# Minibinder variants against a Stenotrophomonas head-tail connector protein

The target is a head-tail connector protein from Stenotrophomonas.

Target sequence: MSIPTMMQAKSYLRLIDGDLDAVVILAISAAQAEMDAFIGGDTAALRWPADEDVPGDVTGAALLLLKLHFEESDPERAEQWRAIAQRLLFPYRVASGVKEA

Starting binder sequence: SPSENDTPAERANRREQMRNFAAGFYDVRQKVRRAAERGASEAGGLSPRHVRIAYRPYRIYMDRVEEDGYSDEYEEVRREVEARLAEEERRRR

Here is the predicted structure of the unmutated complex.
């Protein structure tokens, strides 16, 4: 299971067919990696193993990060969206940020 | 990180993500290769812009893999995935 799901990602990006599925998969992977690095501790997929368990803030942040990786945005706009995503994720950060724990 | 604290669940989840990423990137590369062989401007529905966009997530993802110490593991997974996909392509001929 990924966060966001493939269905959520494609809906958010308004993609109907499968032509860009490989690109979306890559963008989801990059968004998850960035999100997990920010929150620390257990990965989001381990914390919320079922889609219905994922907090709305986390899904929203993942979608913003996905958008950054999928679309070509100017650096200033990209920085603004990343800041918003990090603000949404902040309540879920582990204070120590230990990845191995 | 291939640290001493790595749990089986963490390892399994990480490897699944690596497989998904490697498969997606292989698919993009193969579409680009086929388009180049045919002199086509599009790669299996991918515009040149979409190809450029696909390489940005690759750079971000691989930077994280390297920073976390998983470069060797990713290479192992990538080779396994690419070998499997290449075999499937031969069988479809």

All structures and rankings here come from computed predictions, not from measurements.

## Glu10Thr + Phe25Gly + Arg64Leu

In the starting binder, the first baseline, Glu10 of helix 1 contacts target Leu46 near the like-charged target Asp42. Binder Phe25 meets target Leu26, and Arg64 of helix 2 lies against target Ala33 and Ala37. The mutant ranks lower and has no reliable docked pose. Glycine removes a hydrophobic ring and may loosen the helix, but the three effects cannot be separated.

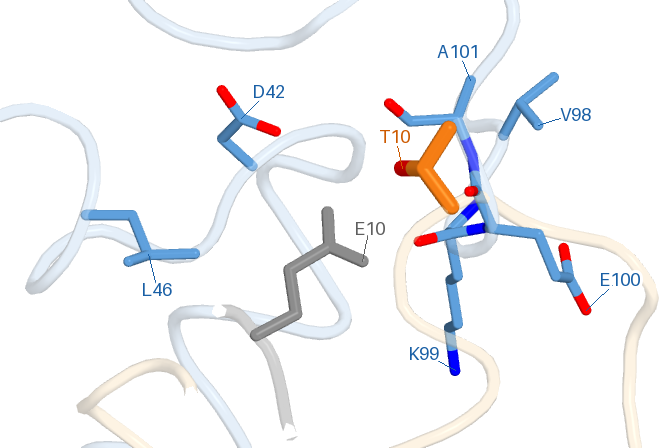
Glu10Thr overlaid on the baseline pose, with the old side chain gray, the new one orange and target residues, including Asp42 and Leu46, blue. In every panel, a dashed line is a polar contact in that particular model; some don't hold up in repeat predictions, and the text doesn't count them.

## Phe21Met

Binder Phe21, in helix 1, rests on target Leu26 and Ser29. The calculation disfavors methionine here. No dependable pose emerges; in this background, a flexible chain may substitute poorly for the rigid ring.

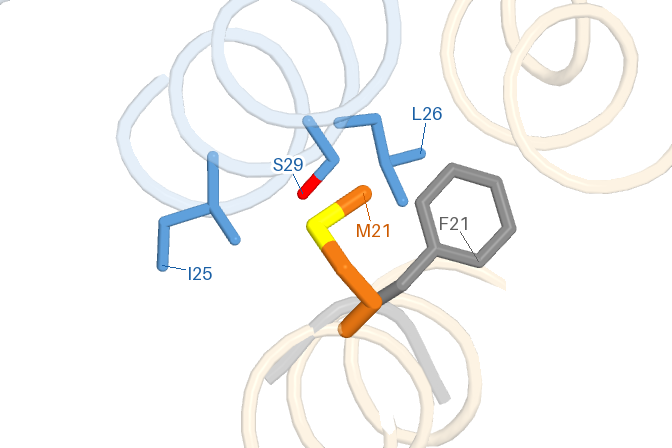
Phe21Met overlaid on the baseline pose, beside target Ile25, Leu26 and Ser29.

## Ile53Tyr

Ile53, in binder helix 2, sits against target His69, Phe70 and Glu72. Predicted affinity falls with tyrosine. The mutant's placement is uncertain, but the longer, more polar side chain may fit this spot poorly.

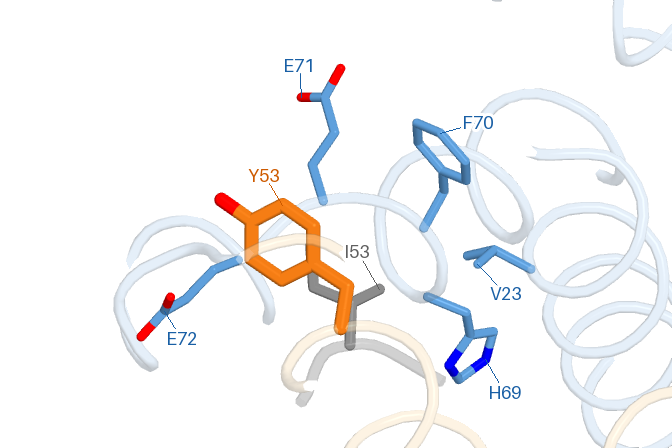
Ile53Tyr with target Val23, His69, Phe70 and Glu72.

## Phe21Ser + Ile60Leu + Arg64Phe

Binder Phe21 contacts target Leu26 and Ser29, binder Ile60 contacts target Ala30 and His69, and binder Arg64 covers target Ala33 and Ala37. Replacing all three lowers the ranking. The complex is not reliably modelled, and either lost hydrophobic surface or reshaped helix 2 packing could be responsible.

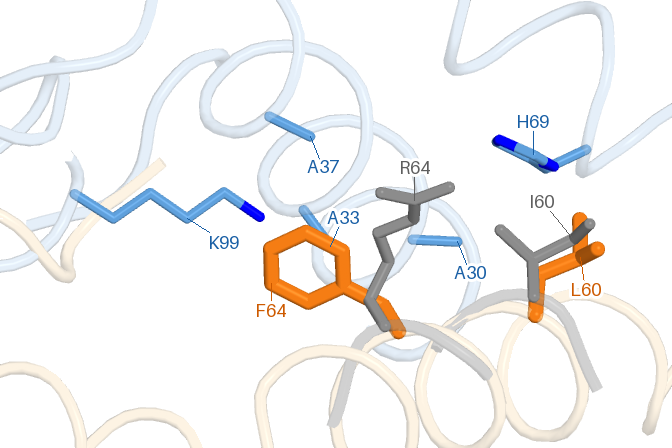
Ile60Leu and Arg64Phe overlaid on the baseline pose, near target Ala30, Ala33, Ala37 and His69.

## Phe21Val

Valine replaces the binder ring that meets target Leu26 and Ser29. This mutant ranks below the baseline. It yields no trustworthy contacts, though the shorter side chain plausibly gives up packing with nothing else to compensate.

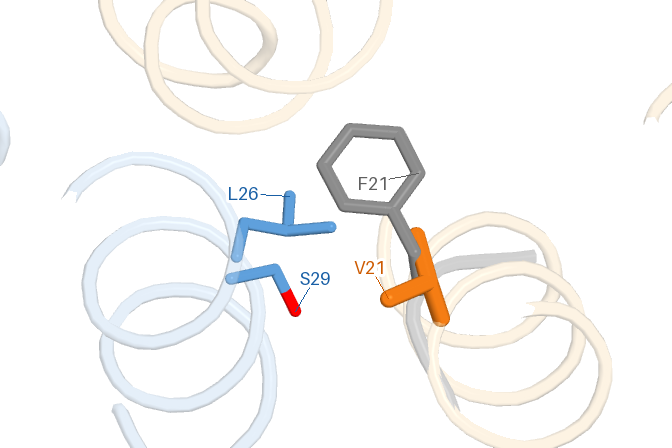
Phe21Val overlaid on the baseline pose, beside target Leu26 and Ser29.

## Ala54Leu

Ala54, in binder helix 2, only grazes target Val23 and Leu26. Leucine is disfavored by the calculation. The docking is unresolved, and there may be too little room for a larger residue despite the hydrophobic surroundings.

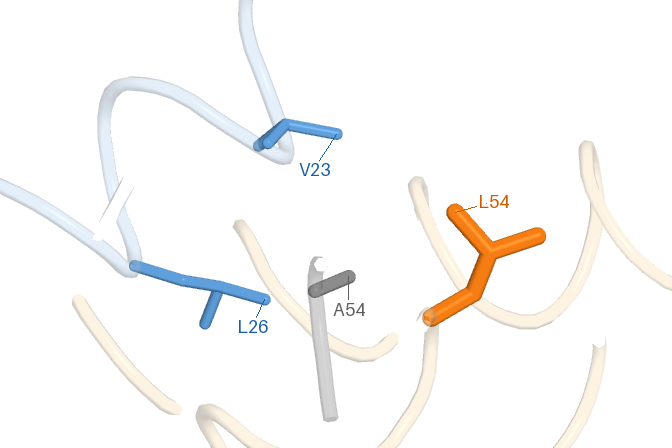
Ala54Leu overlaid on the baseline pose, beside target Val23 and Leu26.

## Asn20Asp + Phe21Val + His50Gln

Binder Asn20 brushes target Ile25, binder Phe21 meets target Leu26 and Ser29, and His50 of helix 2 leans on target Leu20. The combination ranks lower, without a credible pose. Phe21Val alone already lowers the ranking, so the other edits' effects remain unknown.

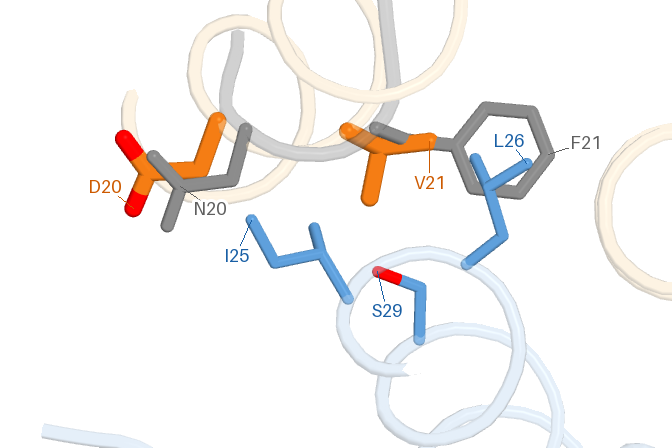
Phe21Val and Asn20Asp overlaid on the baseline pose, near target Ile25, Leu26 and Ser29.

## Ala9Met + Leu46Lys + Arg56Lys

Binder Ala9 lightly touches target Leu46. The binder's own Leu46, in a loop, contacts target Leu20 and Val23, while its Arg56 hydrogen-bonds to the backbone of target Leu68 and Glu71. Predicted affinity falls, and the pose is uncertain. Placing charge against a hydrophobic patch is one possible cause.

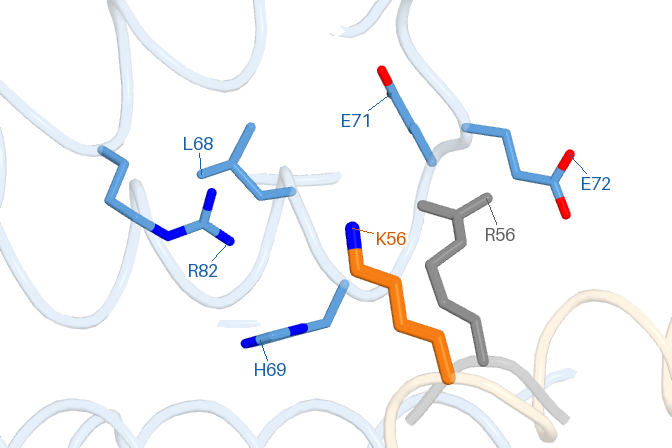
Arg56Lys with target Leu68, His69, Glu71, Glu72 and Arg82.

## Phe21Val + Ala40Glu + Glu66Arg

Binder Phe21 lies on target Leu26 and Ser29, whereas Ala40 in a binder loop and Glu66 in helix 2 have no consistent target contact. The mutant ranks higher, and all three edits enter the baseline.

Val21 just reaches target Ile25, Leu26 and Ser29. Binder Ile53 gains packing with target Val23, and binder Tyr58 with target Leu26, while Arg56 loses its hydrogen bonds to the target backbone. Since valine alone ranks lower, one or both charge edits apparently matter. Neither steadily contacts the target, so they may act through the binder's fold or overall electrostatics.

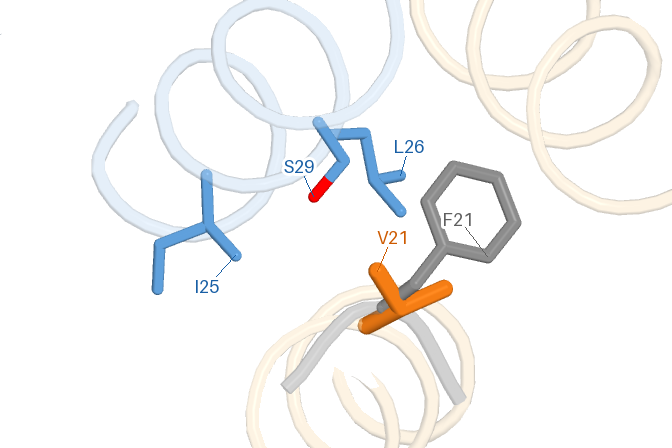
Phe21Val with target Ile25, Leu26 and Ser29.

## Leu46Asn

In the new baseline, binder Leu46 rests against target Leu20. Asparagine ranks far lower. No reliable complex results, and as with the lysine-containing mutant, a polar group probably suits this leucine partner poorly.

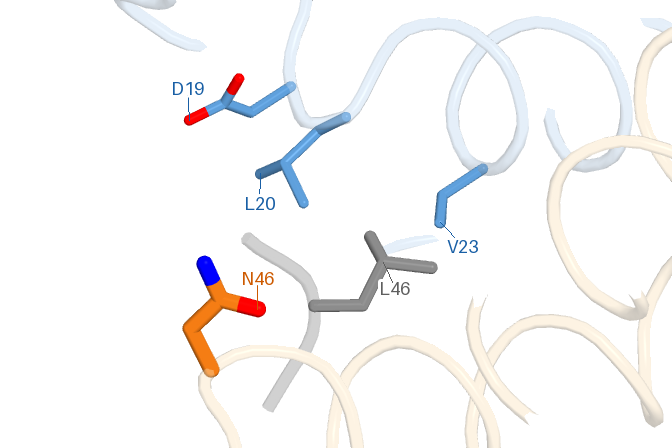
Leu46Asn overlaid on the baseline pose, near target Asp19, Leu20 and Val23.

## Arg52Asn

Arg52, in binder helix 2, forms a salt bridge with target Glu72. Predicted affinity falls sharply with asparagine. The new contacts cannot be assigned, but a short, neutral amide cannot keep the charge pair, which likely explains the drop.

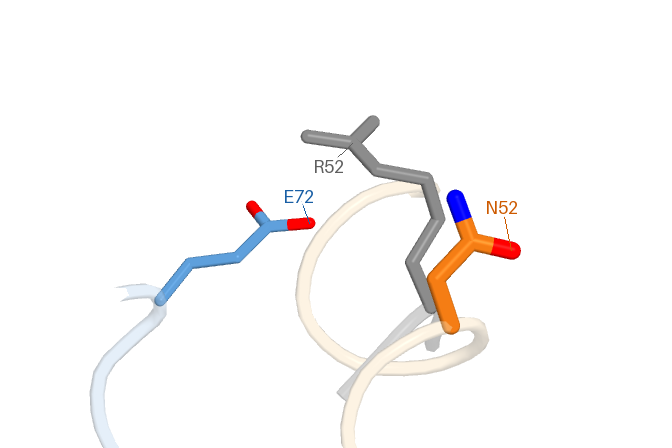
Arg52Asn with target Glu72.

## Ile60Pro

Binder Ile60 contacts target Ala30 from within helix 2. The calculation strongly disfavors proline and finds no convincing pose. Proline lacks a backbone amide hydrogen and probably distorts this contact-bearing helix.

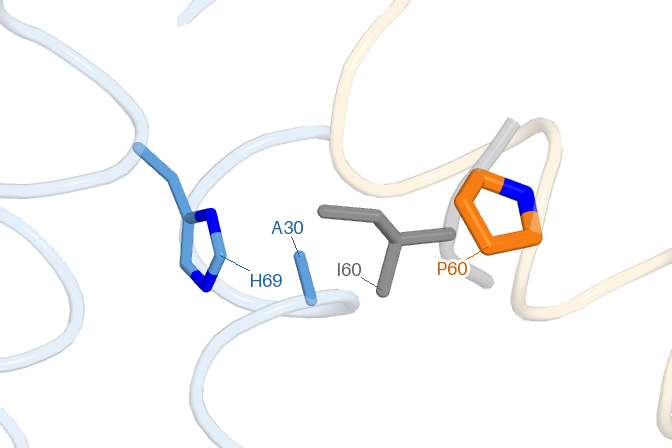
Ile60Pro overlaid on the baseline pose, beside target Ala30 and His69.

## Glu10Lys + Lys31Asn + Tyr61Lys

Binder Glu10 touches target Leu46 near target Asp42, binder Lys31 hydrogen-bonds to the backbone of target Asp19, and binder Tyr61 lies on target Ser29. The mutant ranks much lower, with its placement unresolved. Any relief of charge repulsion at position 10 may be outweighed by losing the hydrogen bond or the aromatic packing.

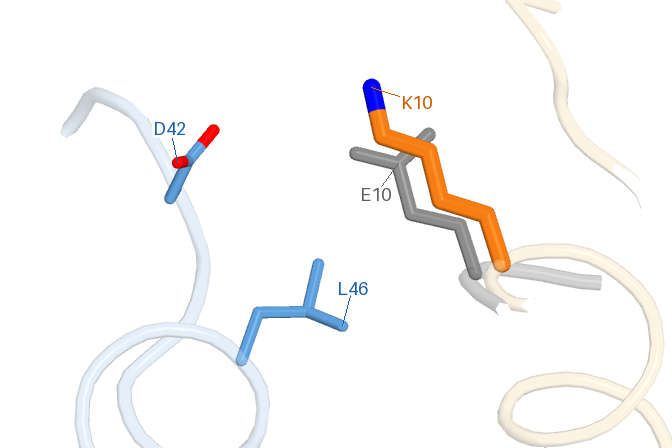
Glu10Lys overlaid on the baseline pose, beside target Asp42 and Leu46.

## Lys31Ile

This edit changes only Lys31, the helix 1 residue that hydrogen-bonds to the backbone of target Asp19. Predicted affinity falls steeply. No dependable pose remains, and isoleucine's lack of a side-chain donor is a likely reason.

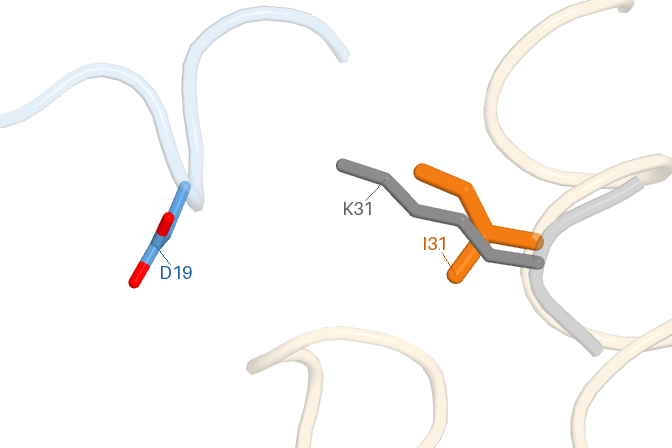
Lys31Ile with target Asp19.

## Asp68Met

Asp68, in binder helix 2, makes no persistent contact with the target. Methionine is strongly favored by the calculation and joins the baseline. It has no steady target contact either, so contacts do not explain the gain. Methionine suits helices better than aspartate and may stabilize helix 2.

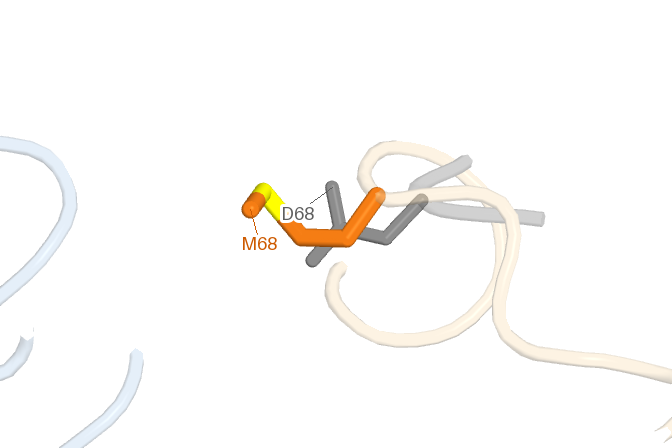
Asp68Met, with no target residue close enough to be drawn.

## Val21Leu

Binder Val21 skims target Ile25, Leu26 and Ser29. With leucine, the design ranks far lower. Leu21 packs against target Leu26, binder Tyr61 reaches target Ala33, and binder Asn13 and Arg56 gain hydrogen bonds to target Thr43 and the target His69 backbone, respectively.

However, binder Arg49 loses its hydrogen bond to the target Phe70 backbone, and binder Tyr58 and Ile60 lose their packing with target Leu26 and Ala30. Leucine's shape may shift the binder at the expense of these helix 2 contacts.

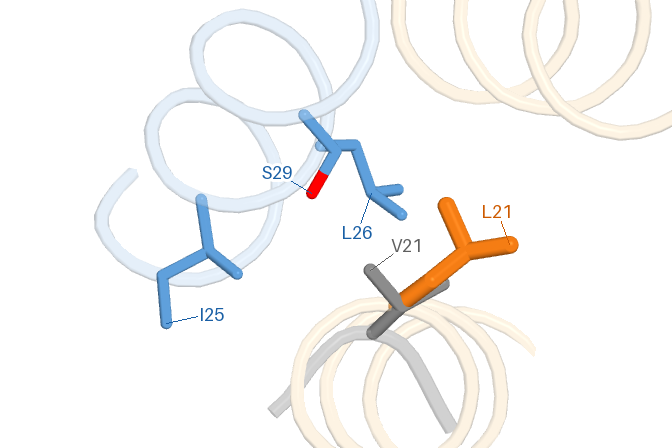
Val21Leu with target Ile25, Leu26 and Ser29.

## Gly24Ala

Gly24, in binder helix 1, makes only glancing contact with target Ala22 and Leu26. Predicted affinity rises with alanine, and the edit is carried forward. Ala24 nestles against target Ala22, Ile25 and Leu26. Its methyl group probably fills a small hydrophobic gap and may also stiffen the helix.

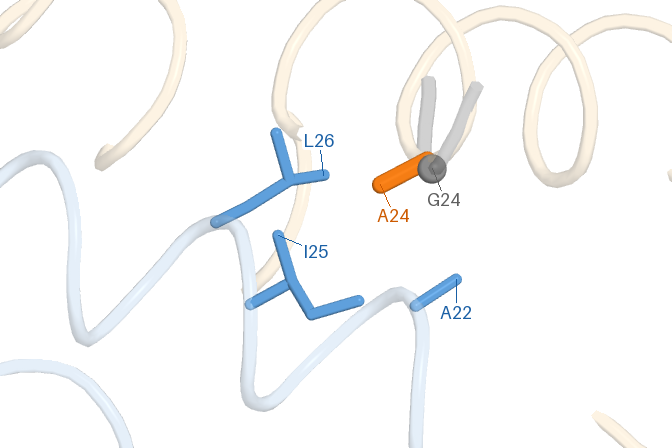
Gly24Ala with target Ala22, Ile25 and Leu26.

## Val28Ile

One turn further along helix 1, Val28 lightly contacts target Ala22 and Leu26. The ranking is essentially unchanged with isoleucine, so the baseline keeps valine. Ile28 engages target Ala22 and Val23, and binder Val21 and Ala54 settle onto target Leu26 and Val23, respectively. Binder Asp27 loses its packing with target Ala22, which may offset these gains.

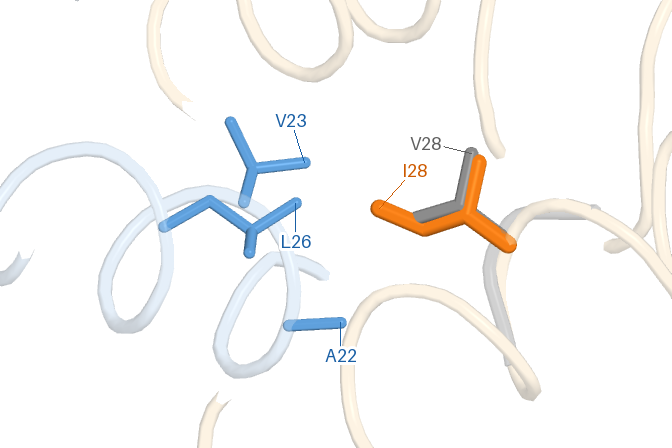
Val28Ile with target Ala22, Val23 and Leu26.

## Asn13His + Arg64Tyr + Tyr70Trp

Binder Asn13 meets target Leu46, binder Arg64 spans target Ala33 and Ala37, and Tyr70 of helix 3 has no regular target contact. The mutant ranks about level with the baseline and is not retained. His13 and Tyr64 keep the same partners, and Trp70 gains none, suggesting some tolerance at these positions.

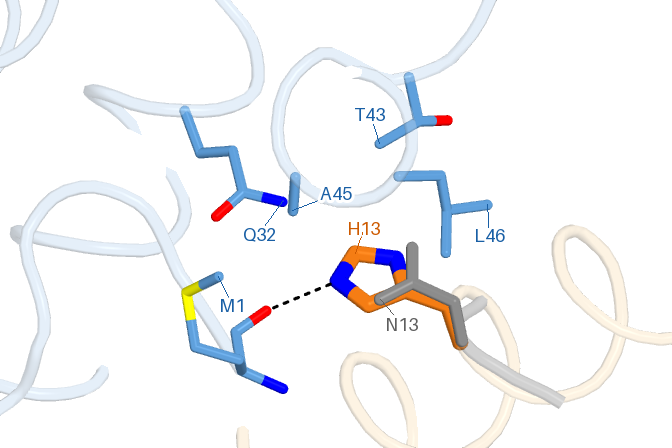
Asn13His with target Met1, Gln32, Thr43, Ala45 and Leu46.

## Phe21Val + Gly24Ala + Ala40Glu + Glu66Arg + Asp68Met

The best design of the series carries these five edits. It ranks far above the start, and its interface is predicted with confidence.

Final binder sequence: SPSENDTPAERANRREQMRNVAAAFYDVRQKVRRAAERGESEAGGLSPRHVRIAYRPYRIYMDRVREMGYSDEYEEVRREVEARLAEEERRRR

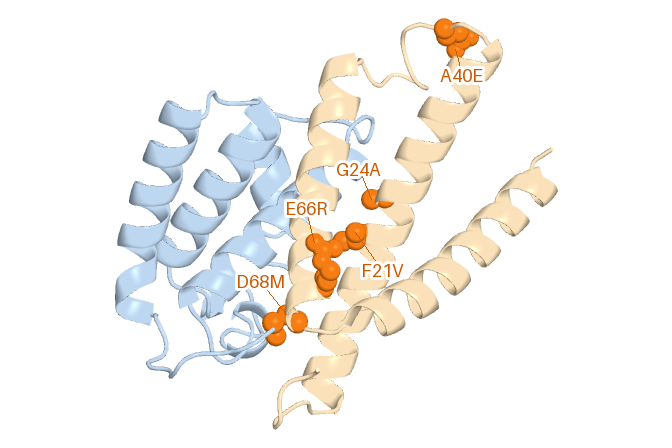
The final complex, with the target pale blue, the binder pale orange and side chains that differ from the start as orange spheres.

The predictions favor a binder that fits two helices closely over the largely hydrophobic target surface from Leu20 to Ala37. Binder Ala24, Phe25, Pro57 and Tyr58 surround target Leu26, while binder His50, Ile53, Ile60, Tyr61 and Arg64 extend the packing. On the polar side, the calculation favors a positive residue at binder position 52, which joins Arg49 in pairing with target Glu72, and a donor such as lysine at binder position 31.

Elsewhere on the binder, alanine is preferred to glycine at 24, leucine to asparagine at 46, and methionine to aspartate at 68, outside the interface. Position 21 depends on context: valine is favored only in the company of Glu40 and Arg66, and leucine is then strongly disfavored. The predictions also argue against extra bulk at 53 or 54 and proline at 60, and added contacts alone do not ensure a higher ranking.